# Sequence variants of a minibinder against ribosomal protein L19

The target was the 50S ribosomal protein L19 from Streptococcus.

Target sequence: MKLEINNNIQIDNETEMIHEIHDCQFIEKGSYVYLNYINAEGERVVIKANHEELLMTRFSNPKSVMRFHRETPALVNIPTPLGVQHLITETSHYQFDLSQQRLHINYVLKQTETGDCFANYELRIQWY

Starting binder: LSRRIRRLIRKALRLARKKKASRLVKVLIRKMEALADYLGSEEILEKVEKIVVLAEDPTPEAAFVIIMYAKQVLKMARRARRRANGEPDDDD

Here is the predicted structure of the unmutated complex.
């Protein structure tokens, strides 16, 4: 199967779209779907999602976890050489369509300490 | 302090270009360079130092953090420019 990921990033009047295509494995288990792929760095990535939430785990050392929830802010932990950075996603649009095999998420990232928001993100995921 | 901050911003931009960081990361660092006359605090220095460290390996996850620090620096610089021009502070 193929996995297509489009991440549209908007900062002020500037935009950038990052487009990825990967071979993937699709698994449906319980109320969740799982999309497994290998990124350009050779790391395993698992996308776990249902109608309420999406979890993207990159198996680096230490691992990176991005969380999105349809109705509530979600914690994000990003390991860096400066230590693990703690951010929050706030999701303004969440659409999970299993019959069309699509996910569409609009979100912002906020810093936990200040509440500052830095960019607007649109994440589109399709597998086929 | 300001000269050191300016030198570090130029280093961050050179690293971002050499390491092929995303376009938006490079745009934000260039915007910081354009406002370097208004960058004179220890808090700004600390954030710029962090950006330099992250620019050594600007993975997509590091880019989220670079964008965060760059936006914080730009907010502080724009506030300082407004104060230098005799303008009231606008909270975003």
């Amino acid at each position: 199967m193929k996995l297509e990921i489009n991440n549209n990033i908007q900062i002020d009047n500037e935009t950038e779209m990052i487009h990825e295509i990967h071979d993937c494995q699709f698994i449906e288990k319980g109320s969740y779907v799982y999309l497994n792929y290998i990124n350009a760095e050779g790391e395993r990535v698992v996308i776990k999602a249902n109608h309420e939430e999406l979890l993207m785990t990159r198996f680096s050392n230490p691992k990176s976890v991005m969380r999105f929830h349809r109705e509530t802010p979600a914690l994000v932990n990003i390991p860096t050489p400066l230590g693990v950075q703690h951010l929050i996603t706030e999701t303004s649009h969440y659409q999970f369509d299993l019959s069309q095999q699509r996910l569409h998420i609009n979100y912002v990232l906020k810093q936990t300490e200040t509440g500052d928001c830095f960019a607007n993100y649109e994440l589109r995921i399709q597998w086929y | 302090l300001s000269r050191r901050i300016r030198r570090l911003i130029r280093k961050a931009l050179r690293l971002a270009r050499k390491k092929k960081a995303s376009r938006l990361v490079k745009v934000l660092i260039r915007k910081m360079e354009a406002l370097a006359d208004y960058l004179g605090s220890e808090e700004i220095l600390e954030k710029v130092e962090k950006i330099v460290v992250l620019a050594e390996d600007p993975t997509p996850e590091a880019a989220f953090v670079i964008i965060m620090y760059a936006k914080q620096v730009l907010k502080m610089a724009r506030r300082a420019r407004r104060r230098a021009n005799g303008e009231p502070d606008d909270d975003d």

All structures and outcomes were computed, so they are plausible estimates rather than measurements.

## 1. P58L and M76R

The first variant combined P58L, in a binder loop, with M76R in helix 4. Neither original residue had a steady contact with the target. By the score, the variant was far inferior to its parent, the starting design, which was retained. It could not be placed on the target with confidence. The changes may have disturbed the binder's fold, but their effects were not separated.

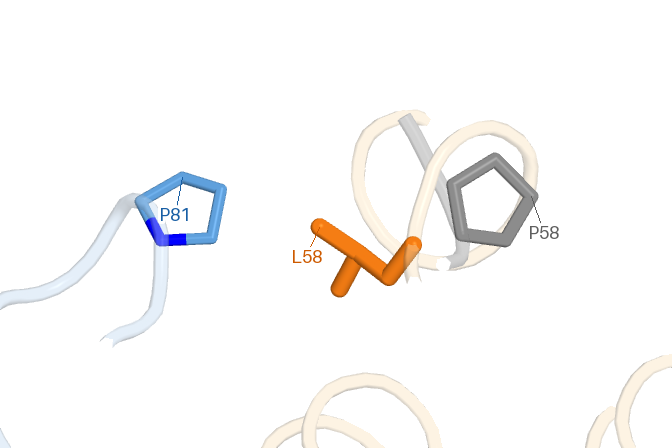
P58L near target Pro81, with the old side chain in gray, the new one in orange and the target in blue. Throughout, dashed lines are the polar contacts of just the one model drawn; the discussion ignores those that don't recur across predictions.

## 2. Y69K

In helix 4, Y69K replaced a tyrosine that hydrogen-bonded to target Gln85. This variant was inferior by the score and was dropped. Binder Lys69 only grazed target Leu82, suggesting that a flexible, charged chain suited this site less well than the aromatic ring.

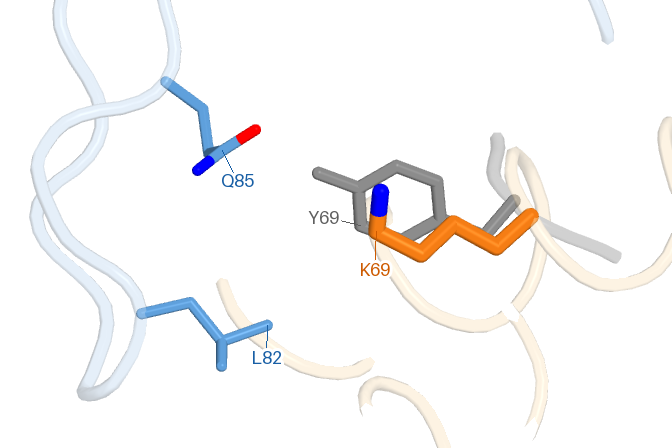
Y69K with target Leu82 and Gln85.

## 3. L54F

Binder Leu54, in helix 3, lay against target Thr80 and Leu82, and L54F enlarged it. The parent remained superior by the score. The phenylalanine met target Thr80 and Pro81 but not Leu82, while binder Lys71 gained a hydrogen bond to the backbone of target Phe118. The flat ring probably fitted this target loop less well than leucine.

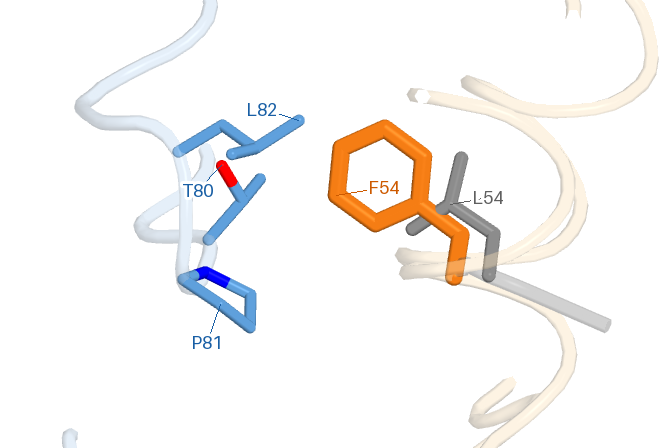
L54F beside target Thr80, Pro81 and Leu82.

## 4. V53A and F64K

V53A shortened a helix 3 valine that touched target Pro81 and Leu82. F64K replaced a helix 4 ring set among target Met66, Ile78, Leu109 and Tyr121. The variant scored about level with the parent and was not adopted. The alanine retained target Leu82, and the lysine only Met66. The contacts did not explain why so much lost packing was tolerated.

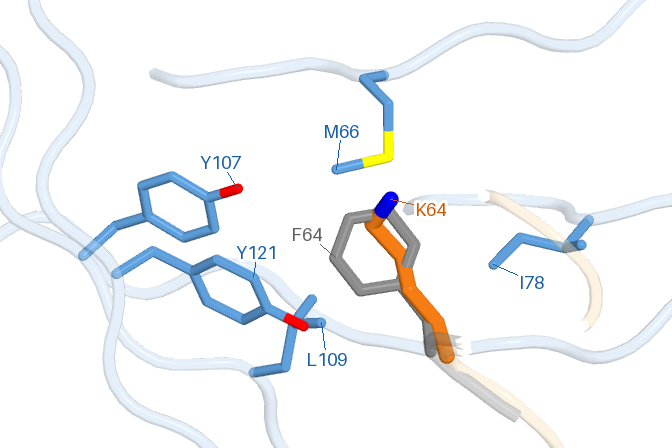
F64K with target Met66, Ile78, Tyr107, Leu109 and Tyr121.

## 5. L24K

L24K altered a helix 2 leucine that rested on target Ile9, Ile11, Glu14, Thr15 and Glu16, and whose backbone hydrogen-bonded to Glu16. The result was far inferior by the score, and the parent was kept. No reliable bound arrangement emerged. Burying a charge against the target's isoleucines would be costly, so the leucine probably served as a hydrophobic anchor.

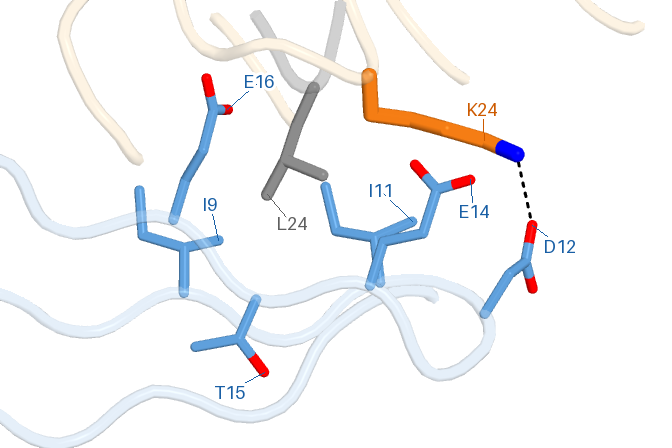
L24K with target Ile9, Ile11, Asp12, Glu14, Thr15 and Glu16.

## 6. R23S and K71L

R23S removed a helix 2 arginine that formed a salt bridge with target Glu14 and hydrogen bonds with Thr15 and Glu16. K71L replaced a helix 4 lysine that lay along target Ile11 and Phe118 and paired with Asp12. Together they proved inferior by the score and were discarded.

The serine merely brushed target Glu16, and the leucine kept the lysine's packing without its salt bridge. Binder Leu24 and Val27 also lost contact with target Glu14. A looser helix 2 may have contributed, although neither change was tested alone.

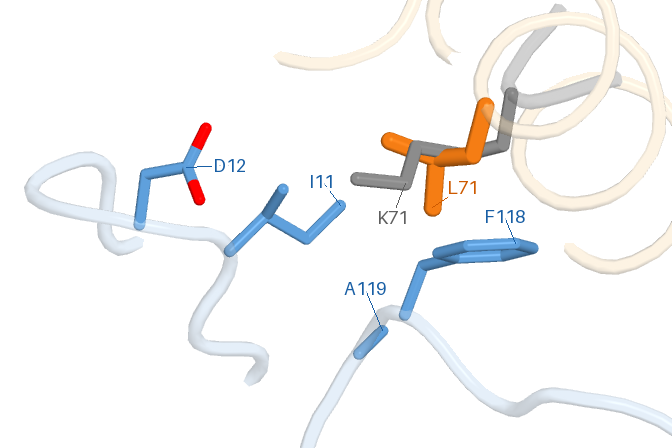
K71L with target Ile11, Asp12, Phe118 and Ala119.

## 7. K71Y

K71Y put a tyrosine in place of the same lysine, which touched target Ile11 and Phe118 and formed a salt bridge with Asp12. This variant was superior by the score and became the parent.

The tyrosine packed against the same target residues. Binder Lys31 gained a salt bridge with target Glu14 and a hydrogen bond to the Asp12 backbone, whereas binder Tyr69 lost its bond to target Gln85. The broad ring and the new polar contacts from helix 2 plausibly outweighed the losses.

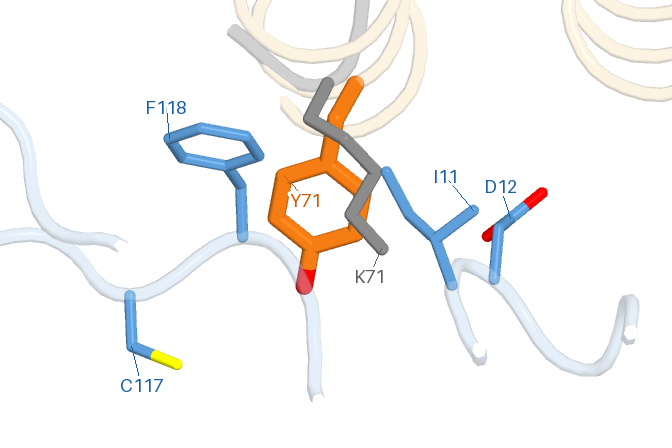
K71Y with target Ile11, Asp12, Cys117 and Phe118.

## 8. K26R

K26R exchanged one positive residue for another at a helix 2 position with no persistent target contact. The score was essentially unchanged, and the parent stood. The arginine likewise found no steady partner, consistent with a conservative change outside the interface.

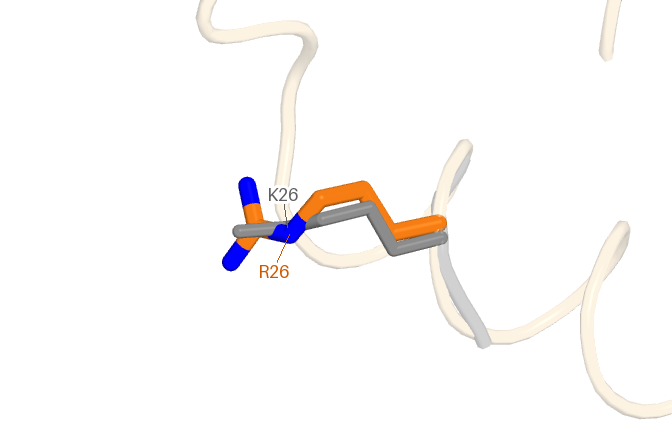
K26R, with no target residue near enough to show.

## 9. M68I

Binder Met68, in helix 4, reached target Leu87, Gln111 and Phe118 before the change M68I. The score placed this variant as inferior, so methionine stayed. The isoleucine kept target Gln111 and Phe118 but missed Leu87, and binder Phe64 and Ile67 lost some packing. A shorter, branched chain probably could not follow the surface as methionine did.

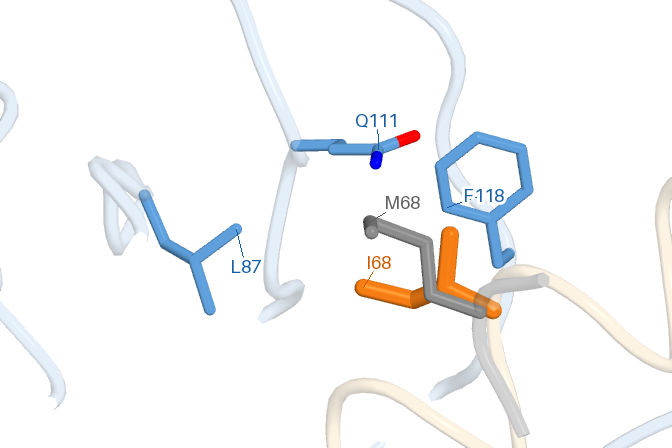
M68I with target Leu87, Gln111 and Phe118.

## 10. G40D

G40D added a negative charge in a binder loop where glycine had no regular contact with the target. Variant and parent were comparable by the score, and the change was left out. The aspartate did not engage the target either. Binder Tyr71 lost its contact with target Asp12, at no evident cost.

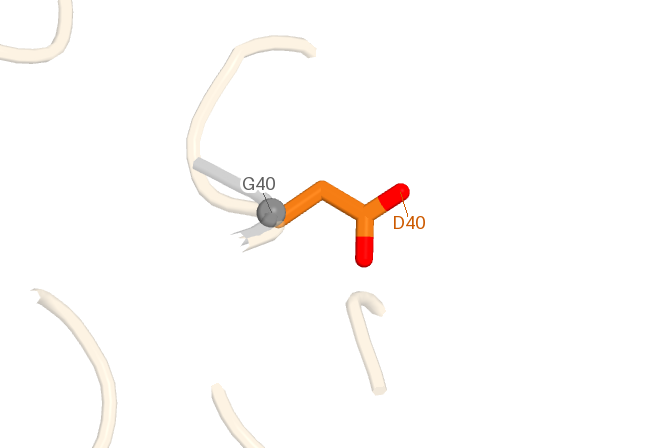
G40D, with no target residue within drawing range.

## 11. L54Y

L54Y substituted tyrosine for the helix 3 leucine that rested against target Thr80 and Leu82. It was inferior by the score and was not carried forward. The tyrosine nevertheless touched target Thr80, Pro81 and Leu82 and hydrogen-bonded to Thr80, so the contacts did not account for the result. As with phenylalanine, the ring may have been too bulky.

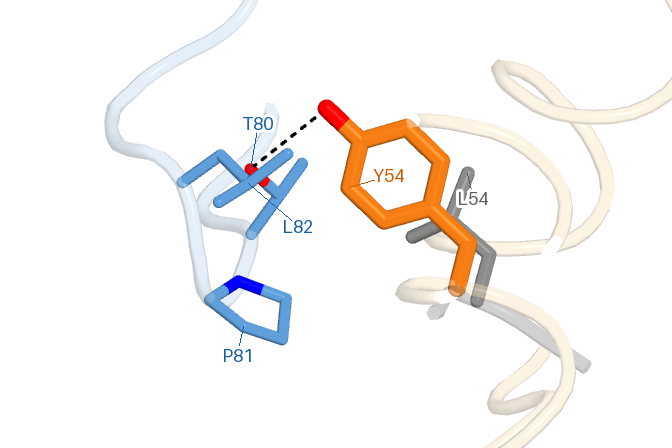
L54Y beside target Thr80, Pro81 and Leu82.

## 12. L54N

With L54N, the leucine facing target Thr80 and Leu82 became a polar residue of similar size. The parent was far superior by the score and was retained. The asparagine made only marginal contact with target Thr80 and Pro81, and binder Val65 lost its packing on target Gln85. Taken together, the changes at binder position 54 suggested a need for a nonpolar side chain of moderate size.

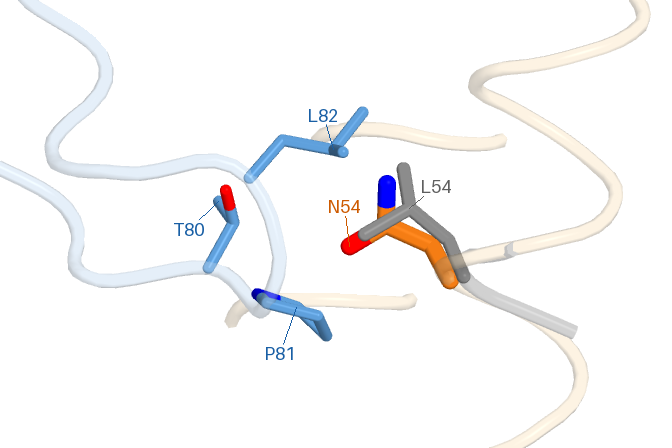
L54N beside target Thr80, Pro81 and Leu82.

## 13. A62I and I67N

Both changes lay in helix 4. A62I enlarged an alanine that lacked a steady target contact, and I67N replaced an isoleucine that touched target Ile11 and Phe118. Superior by the score, this variant became the parent.

Binder Ile62 now reached target Thr80, while the asparagine kept only target Ile11. Binder Val65 and Gln72 gained packing on target Ile78 and Gln111, respectively, although binder Tyr71 lost target Ile11 and Asp12. The helix may have settled more favorably, but neither change could be credited alone.

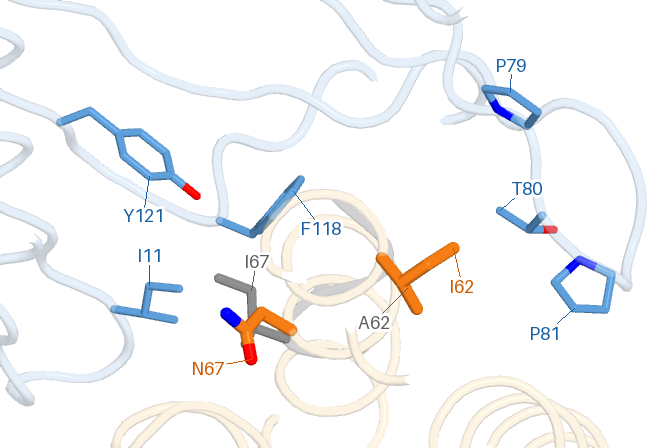
A62I and I67N with target Ile11, Pro79, Thr80, Pro81, Phe118 and Tyr121.

## 14. I44A

I44A trimmed a helix 3 residue that had no consistent contact with the target. The score stayed about the same, and isoleucine was kept. The alanine also lay outside the interface, which probably explained the tolerance.

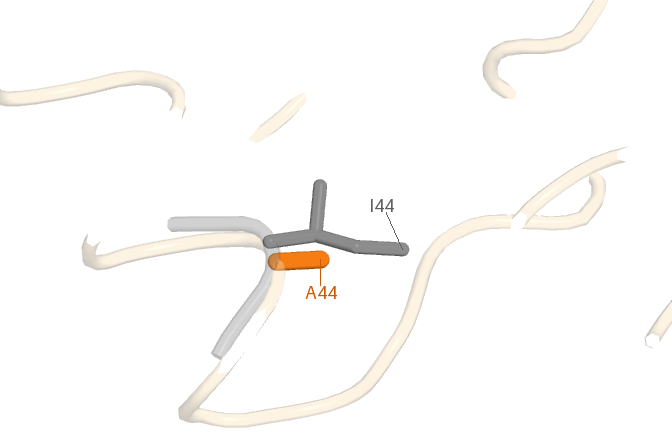
I44A, with no target residue close enough to appear.

## 15. D37P

D37P introduced proline into a binder loop, replacing an aspartate with no steady target partner. Neither superior nor inferior by the score, the variant was set aside. The proline made no lasting contact, and the loop apparently accommodated its more restricted backbone.

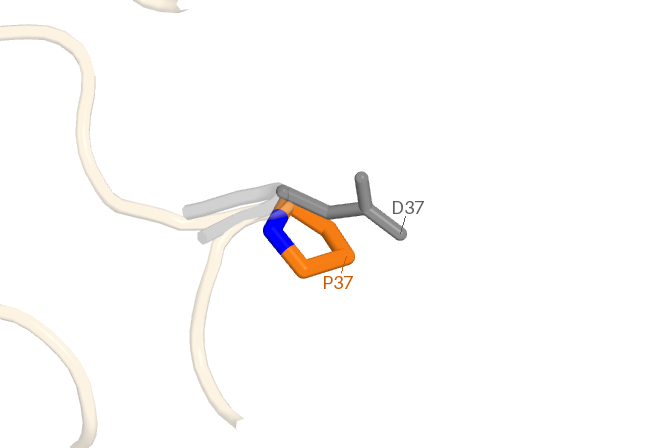
D37P, with no target residue near enough to draw.

## 16. F64I

F64I replaced the helix 4 phenylalanine that contacted target Met66, Ile78, Leu109 and Tyr121. By the score the variant was superior, and it took over as parent.

The isoleucine packed against target Ile78 and Phe118. Binder Met68 shifted from target Leu87 to Gln85, and binder Tyr69 no longer hydrogen-bonded to that glutamine. A compact side chain may have seated the helix better. The level result of variant 4 also suggested that the ring was dispensable.

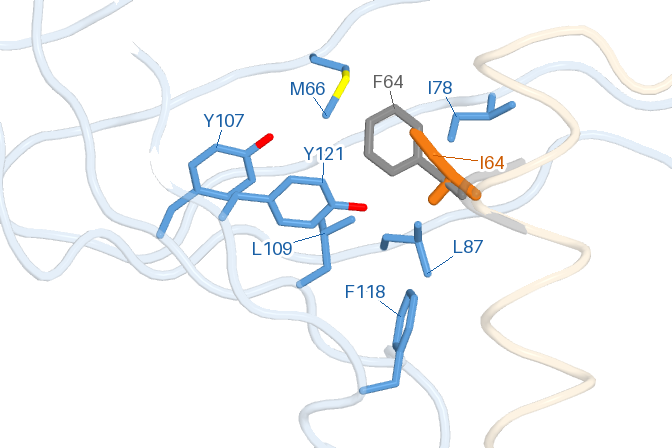
F64I with target Met66, Ile78, Leu87, Tyr107, Leu109, Phe118 and Tyr121.

## 17. K31L and R78K

K31L removed a helix 2 lysine that formed salt bridges with target Asp12 and Glu14 and hydrogen-bonded to the Asp12 backbone. R78K altered a helix 4 arginine that also paired with target Asp12. The combination was far inferior by the score and was rejected.

Neither new residue held a steady target contact. Binder Arg30 paired with target Asp12 instead, but binder Arg23 lost its hydrogen bond to target Thr15, and binder Leu24 left target Ile9. Disrupted charge pairing was a likely cause, although each change's share was unknown.

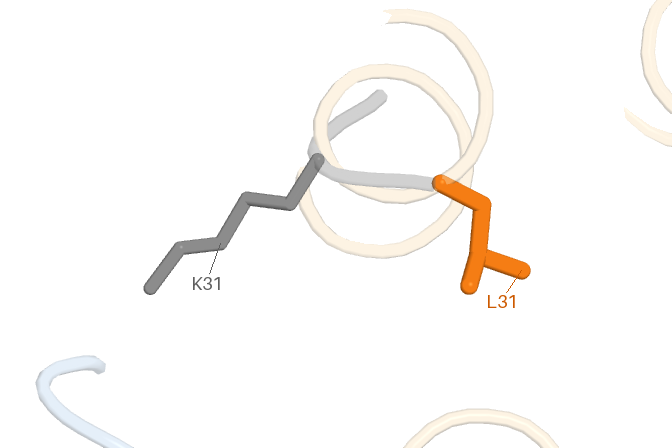
K31L, with the parent overlaid on the new pose and no target residue close enough to draw.

## 18. S22Q

S22Q lengthened a binder loop serine that lightly touched target Glu16. The variant was on a par with the parent by the score and was not adopted. The glutamine reached target Ile18, a contact perhaps too peripheral to matter.

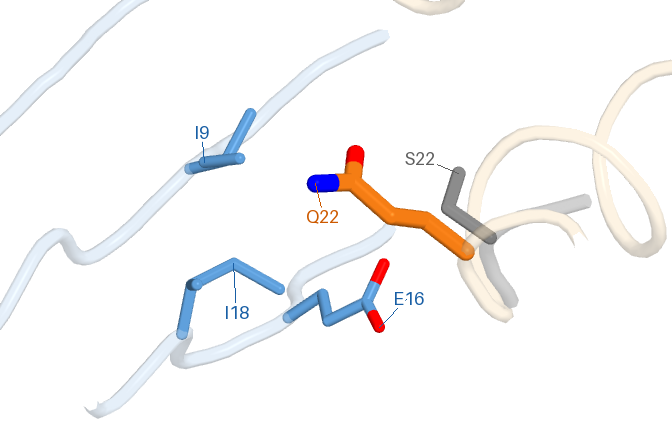
S22Q with target Ile9, Glu16 and Ile18.

## Final design and target preferences

Variant 16 was the best overall. It carried A62I, F64I, I67N and K71Y and was far superior to the starting design by the score.

Final binder: LSRRIRRLIRKALRLARKKKASRLVKVLIRKMEALADYLGSEEILEKVEKIVVLAEDPTPEIAIVINMYAYQVLKMARRARRRANGEPDDDD

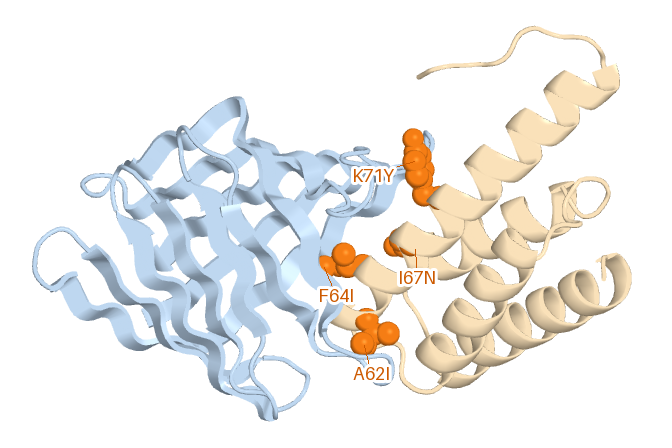
The final complex, with the target in pale blue, the binder in pale orange and side chains that differ from the start as orange spheres.

On binder helix 2, the predictions favored a hydrophobic Leu24 against target Ile9 and Ile11. They also favored positive side chains facing target Asp12 and Glu14, supplied by binder Arg23 and Lys31 and by Arg78 of helix 4, although these were changed only in combinations. On helix 3, the medium-sized, nonpolar Leu54 best suited the target loop from Thr80 to Leu82.

Along binder helix 4, the predictions preferred a compact Ile64, a flexible Met68 and an aromatic Tyr71 around target Phe118, with binder Ile62 and Asn67 supported only as a pair. They disfavored lysine at binder positions 24 and 69, aromatic rings or asparagine at 54, and isoleucine at 68. Single changes away from the interface made little difference, but the pairing of P58L with M76R was strongly disfavored.